The target, an ESAT-6-like protein from Chloroflexota, posed the problem of covering a long, mostly helical surface on which aromatic and aliphatic side chains lay among polar and charged ones. A binder had to bury the former without depriving the latter of water or hydrogen-bond partners. The starting design was an 88-residue minibinder with three helices.

Target sequence: MAPISLDPEQARSTASTFDGCKGTIEGELSRMMGSVNEVLATWSGQSRQQFEAEWDQWTNRLRNMMEELQGLANGLRREADEFESVDRSFVSA

Starting binder sequence: NRNLLRAVDVIRRLAEFARERQRRGEEAEERGVDPRYVKMHKRLGREFRRAIKKAVKENAGDDDDGDDDDDGDAAVEAFLRSLEEANA

Folding the sequences together gives this model.
Amino acid sequence: MAPISLDPEQARSTASTFDGCKGTIEGELSRMMGSVNEVLATWSGQSRQQFEAEWDQWTNRLRNMMEELQGLANGLRREADEFESVDRSFVSA
Amino acid sequence: NRNLLRAVDVIRRLAEFARERQRRGEEAEERGVDPRYVKMHKRLGREFRRAIKKAVKENAGDDDDGDDDDDGDAAVEAFLRSLEEANA
């Protein structure tokens, strides 16, 4: 049994933890979007327009970070699969 | 492991992003800007920090609900450190 620095089961559990975090944050963001839309419906003027523009940019950056997190979690799973593949194929010569 | 460290960094950056929102509201308040603009930025910062804390608690397997803690950023950082250690 080879010494390893990566535990595939731990890595997959960690990737699932990141997926869960992403899902929870996206759900909360969706609820916040609803609350913001309610405020914007009764708000007018330059400060409203500036806030809305900043809010749109903010939500875009958050979505990009959520996609990045998902890709990294999937990458971590891929590393676990590759490690197990090498470990299984690690045979004498 | 590289993907692990980068994912941890994304969550740290989310926490920083929420704090920046809070600061934006405080700066607007100091300038005497429209109170609704101030209130909304502060509210968004607070709610998003809570969202990150909620995500950490729900996905860390930690059932300590504590009424609140004054320093949700510390809890997030402790969680992230534990993930780094578990996969080191």

All structures and outcomes were computed, and none was confirmed by experiment. Each mutant was made from, and compared with, the best design so far, here called the working design.

## Mutant 1: N1F/R6I

Binder N1 grazed target L76 and E79, and R6, in helix 1, rested against target L72. N1F/R6I was predicted to yield a much looser binder and was discarded. F1 only brushed E79 and I6 still met L72, while binder N3 lost its hold on target G75 and L76. Disturbing N3 may have been costly, but neither substitution was tested alone.

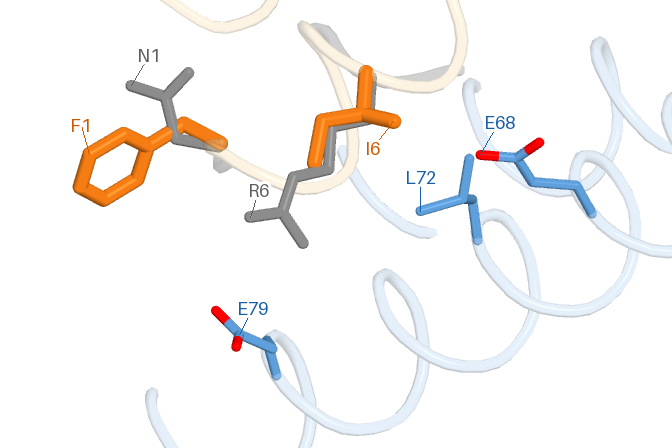
N1F/R6I near target E68, L72 and E79, with old side chains in gray, new ones in orange and target residues in blue. These views use one predicted model apiece and draw its polar contacts as dashes; some don't hold up in repeat predictions, and the text doesn't count them.

## Mutant 2: A55P

A55, in binder helix 2, sat against target C21, T24 and I25. As a variant of the working design, A55P was a far weaker binder in the prediction and was rejected. P55 no longer reached I25, and binder E58 and N59 lost their hydrogen bonds to target T24 and G20. Proline lacks a backbone NH and probably distorted the helix.

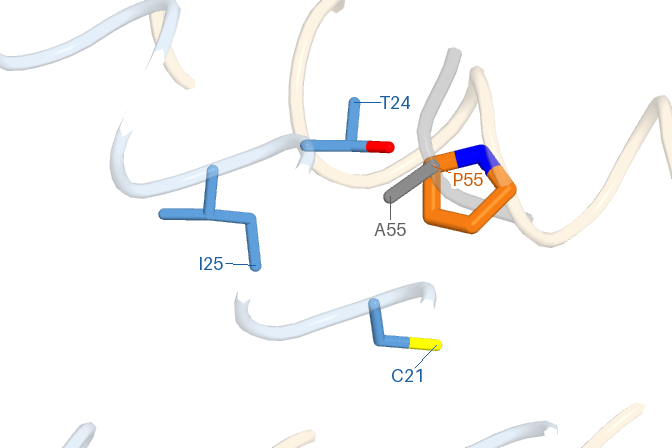
A55P beside target C21, T24 and I25.

## Mutant 3: A7V/A51K

Binder A7 (helix 1) contacted target F18 and L72, and A51 (helix 2) contacted target E28. Versus the working design, A7V/A51K was predicted to bind far worse and was dropped. No reliable bound arrangement emerged, so new contacts could not be assigned. Either larger side chain might have crowded the interface.

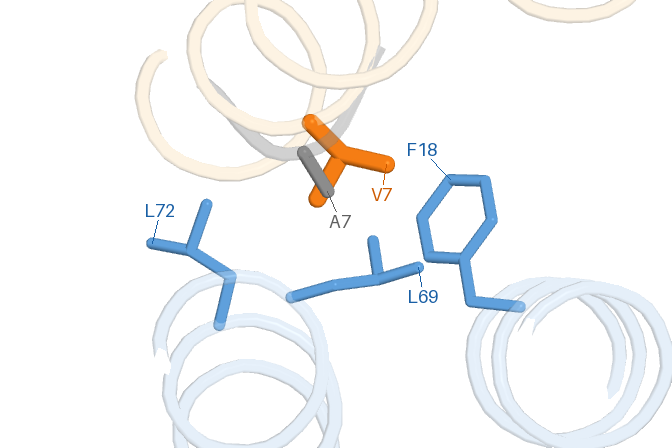
A7V with target F18, L69 and L72.

## Mutant 4: R21I

R21, in binder helix 1, lay against target W58. R21I was expected to strengthen the complex and became the working design. I21 kept that contact, binder H41 also reached W58, and binder L14 exchanged target M66 for I25 and L62, although binder F17 lost target L62 and M65. A compact, uncharged side chain plausibly covered the indole at a lower desolvation cost than arginine.

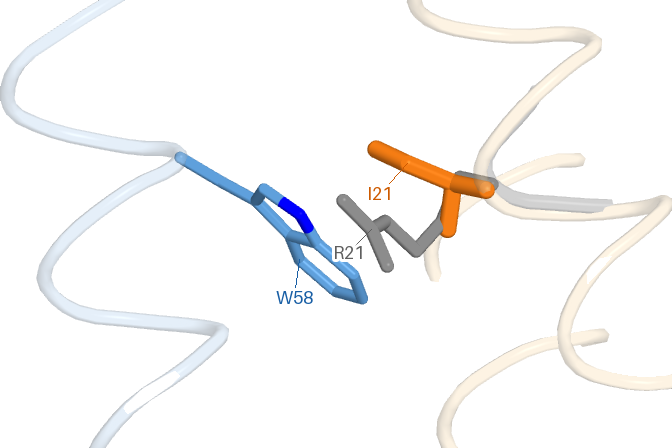
R21I next to target W58.

## Mutant 5: N59M

Binder N59, at the end of helix 2, touched target G20 and C21 and hydrogen-bonded to the G20 backbone. With N59M, the modelled binder gripped the target worse, and the substitution was not kept. M59 contacted target T17, F18 and C21, while binder L14 lost target I25 and L62. An amide may have suited this partly polar edge better, although the contacts did not settle the cause.

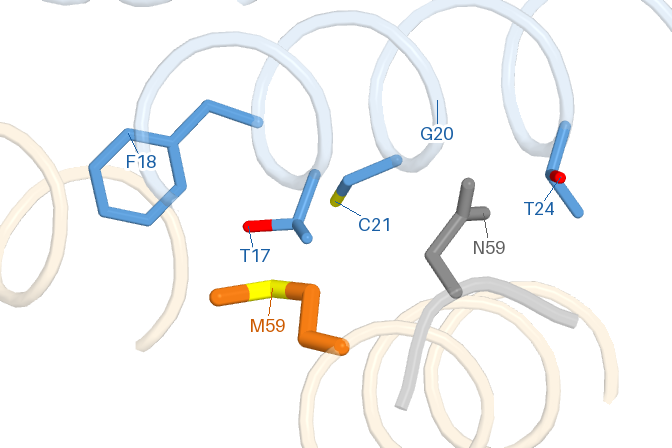
N59M among target T17, F18, G20, C21 and T24.

## Mutant 6: R13N/A55L

In the working design, R13 (helix 1) formed a salt bridge with target E68, and A55 faced target C21, T24 and I25. R13N/A55L yielded a predicted binder roughly equivalent to the working design and was not adopted. N13 only skimmed target M65, but binder R6 paired with E68, perhaps compensating. L55 retained C21 and I25, suggesting that proline's earlier penalty reflected backbone geometry rather than bulk.

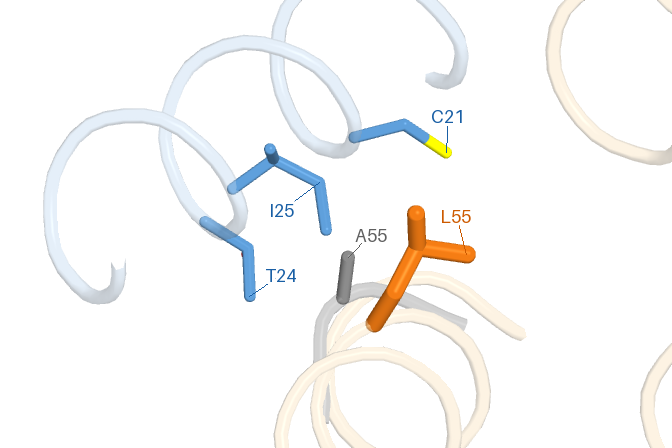
A55L beside target C21, T24 and I25.

## Mutant 7: E58I

Binder E58, in helix 2, hydrogen-bonded to target T24. As a variant of the working design, E58I was computed to be about equally effective and was set aside. I58 had no persistent partner on the target. The lost bond probably contributed little, as is common where water competes.

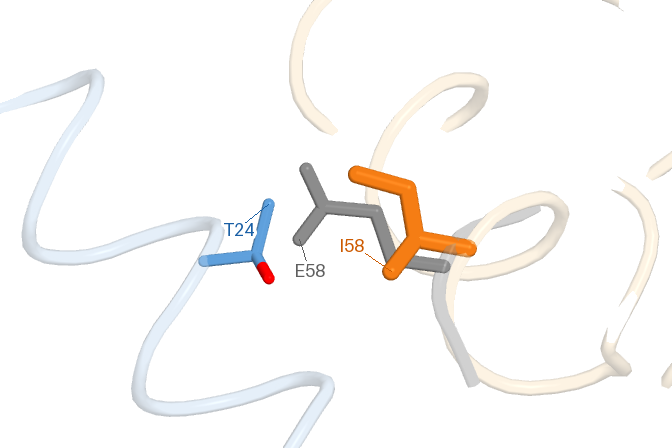
E58I near target T24.

## Mutant 8: R36K

R36, early in binder helix 2, leaned on target W43 and hydrogen-bonded to the backbone of target T42. Versus the working design, R36K was predicted to bind about equally well and was not retained. K36 preserved only the W43 contact, so a long cationic side chain beside the ring apparently sufficed.

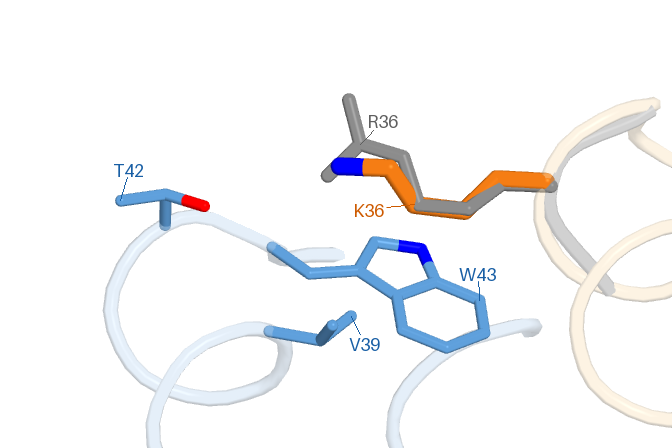
R36K with target V39, T42 and W43.

## Mutant 9: N3V/L14K

In binder helix 1, N3 touched target G75 and L76 and hydrogen-bonded to target E79 and the G75 backbone, while L14 nestled against target I25, L62 and M65. N3V/L14K was expected to weaken the complex greatly and was discarded. V3 met target L72 and L76 without those hydrogen bonds, and K14 lay among target L62, M65 and M66. Burying a charge there was a likely penalty, but could not be separated from the loss of the N3 amide.

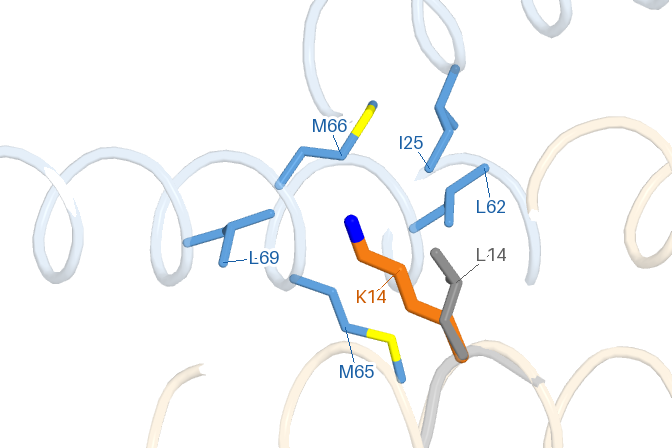
L14K among target I25, L62, M65, M66 and L69.

## Mutant 10: F48L/N59Q

In binder helix 2, F48 contacted target M32 and L62, and N59 still engaged target G20 and C21. With F48L/N59Q, the binder was predicted to grip the target better, and this mutant, which retained R21I, became the working design. L48 kept only L62, and Q59 lay against target T17 and G20 without the backbone hydrogen bond. Binder V8 gained target F18, and binder F17 regained L62. A smaller residue at 48 may have let the helices settle while 59 stayed polar, but neither substitution could be credited alone.

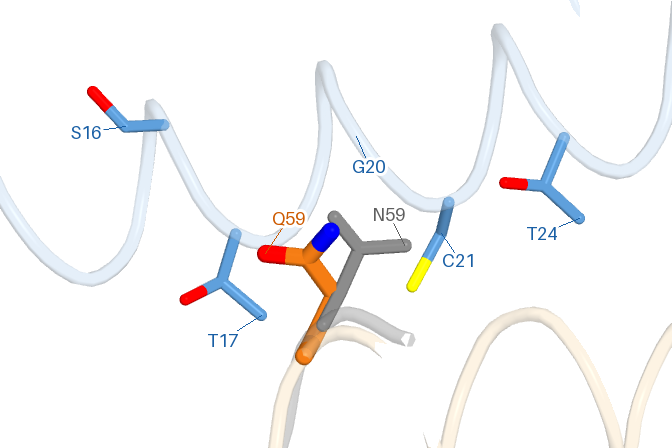
N59Q with target S16, T17, G20, C21 and T24.

## Mutant 11: F79N/A86L

In binder helix 3, F79 rested on target T17 and A86 on target Q10. F79N/A86L yielded a much looser binder in the prediction and was rejected. N79 made no lasting target contact, L86 only grazed Q10, and distant binder N3 lost target G75. Removing the aromatic ring may have unsettled the binder's helices, although crowding by L86 was also possible.

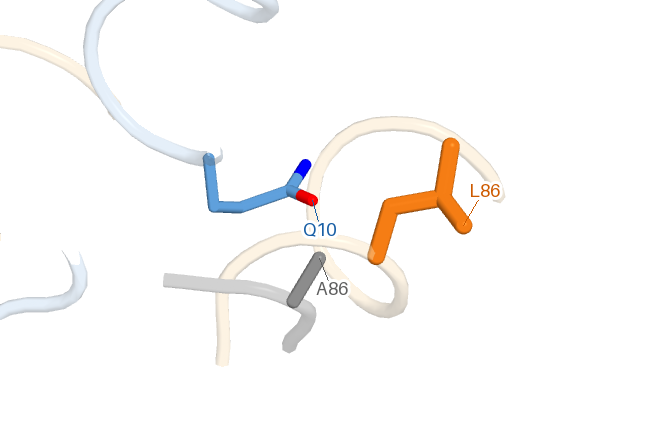
A86L next to target Q10.

## Mutant 12: V8L/L44V

Binder V8 (helix 1) touched target F18, and L44 (helix 2) was surrounded by target M32, V36, F51, W55 and W58. As a variant of the working design, V8L/L44V was predicted to be about as effective and was not adopted. L8 kept F18, V44 held only W55 and W58, and binder M40 reached V36, possibly offsetting the lost volume.

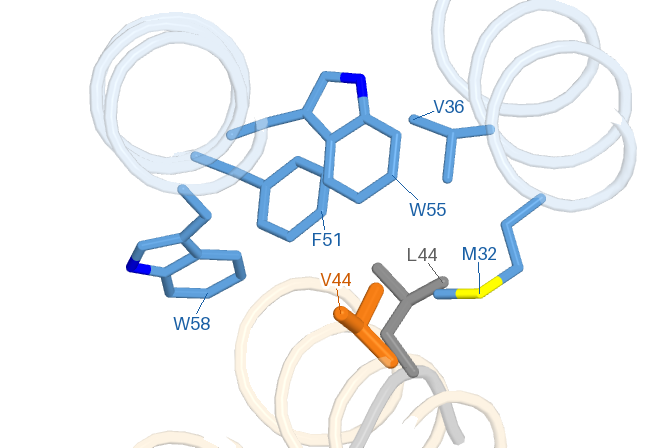
L44V among target M32, V36, F51, W55 and W58.

## Mutant 13: L44V

L44V alone shortened the binder leucine in that same hydrophobic pocket. Versus the working design, it was computed to bind about equally well, and leucine was retained. V44 contacted target M32, W55 and W58 but not V36 or F51. The pocket evidently tolerated a smaller aliphatic residue without help from V8L.

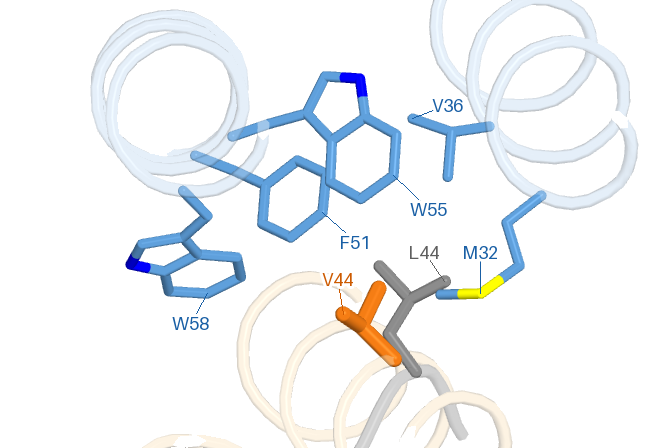
L44V alone, with target M32, V36, F51, W55 and W58.

## Mutant 14: R24K

R24, in binder helix 1, made only glancing contact with target E54. R24K was expected to leave the complex essentially unchanged and was set aside. K24 had no stable target partner, consistent with a peripheral position.

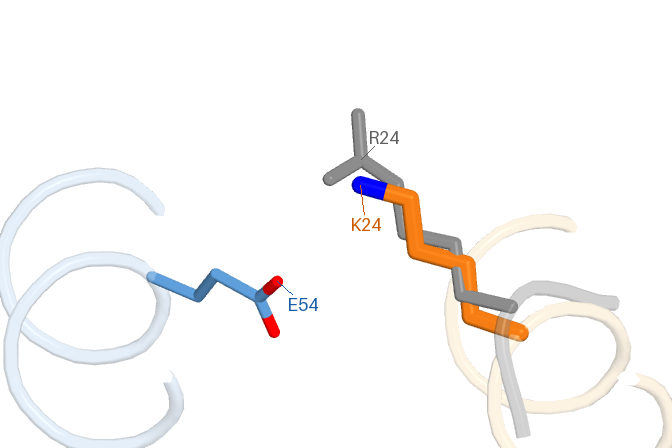
R24K near target E54.

## Mutant 15: L83V

L83, in binder helix 3, lay against target T17 and F18. With L83V, the modelled binder gripped the target about the same, and the substitution was not kept. V83 merely brushed target T14 and F18, while binder Q59 and F79 reached target C21, perhaps making up the difference.

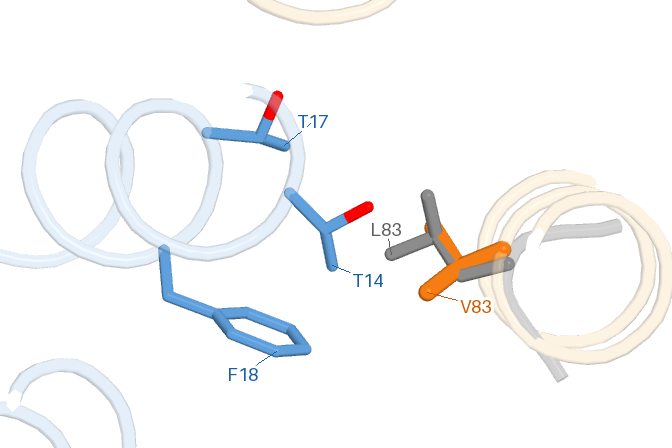
L83V with target T14, T17 and F18.

## Mutant 16: L14M

Binder L14 occupied the patch formed by target I25, L62 and M65. L14M was predicted to yield a binder comparable to the working design and was not adopted. M14 kept the same partners, suggesting that a flexible nonpolar side chain of similar size served equally well.

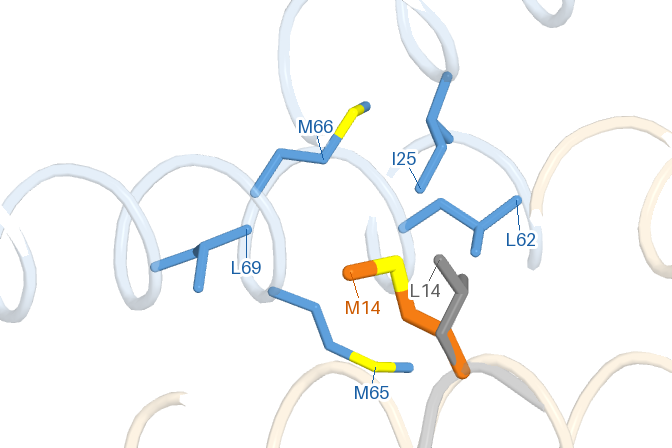
L14M among target I25, L62, M65, M66 and L69.

## The final design

The best design overall carried R21I/F48L/N59Q. It was predicted to bind better than the starting design, with a confidently modelled interface.

Final binder sequence: NRNLLRAVDVIRRLAEFAREIQRRGEEAEERGVDPRYVKMHKRLGRELRRAIKKAVKEQAGDDDDGDDDDDGDAAVEAFLRSLEEANA

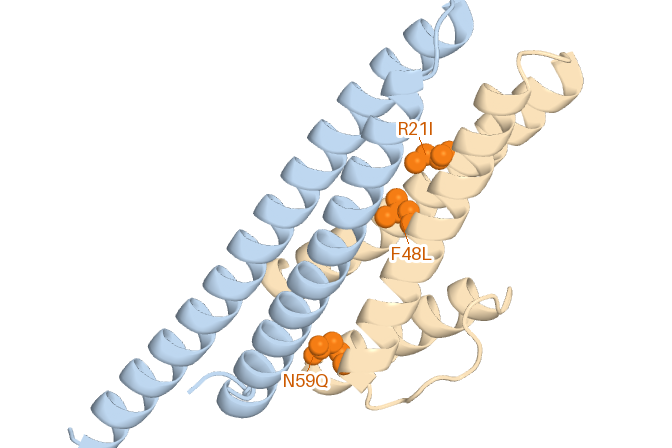
The final complex, with the target in pale blue, the binder in pale orange and side chains differing from the start as orange spheres.

The predictions favored nonpolar coverage of the target's hydrophobic stripe. Binder L4, A7, V8, I11 and L83 gathered around target F18; L14 and L48 met target L62; and F17, I21 and L44 covered target W58. Isoleucine in place of arginine at binder 21 was the only gain isolated to one substitution. Position 14 accepted leucine or methionine, and positions 44 and 83 leucine or valine. Leucine at 48 was favored together with glutamine at 59, where methionine had fared worse than asparagine.

Polar contacts bordered this stripe, including binder N3 with target G75 and E79, and binder Y37 and H41 with target E54, the latter pair untested. Conservative changes at binder 24 and 36, and removal of the E58 hydrogen bond, made little predicted difference. The predictions argued against proline at binder 55. Less decisively, because these changes came in pairs, they disfavored a charge at 14, loss of N3 or F79, nonpolar residues at 1 and 6, and enlargement of the alanines at 7, 51 and 86.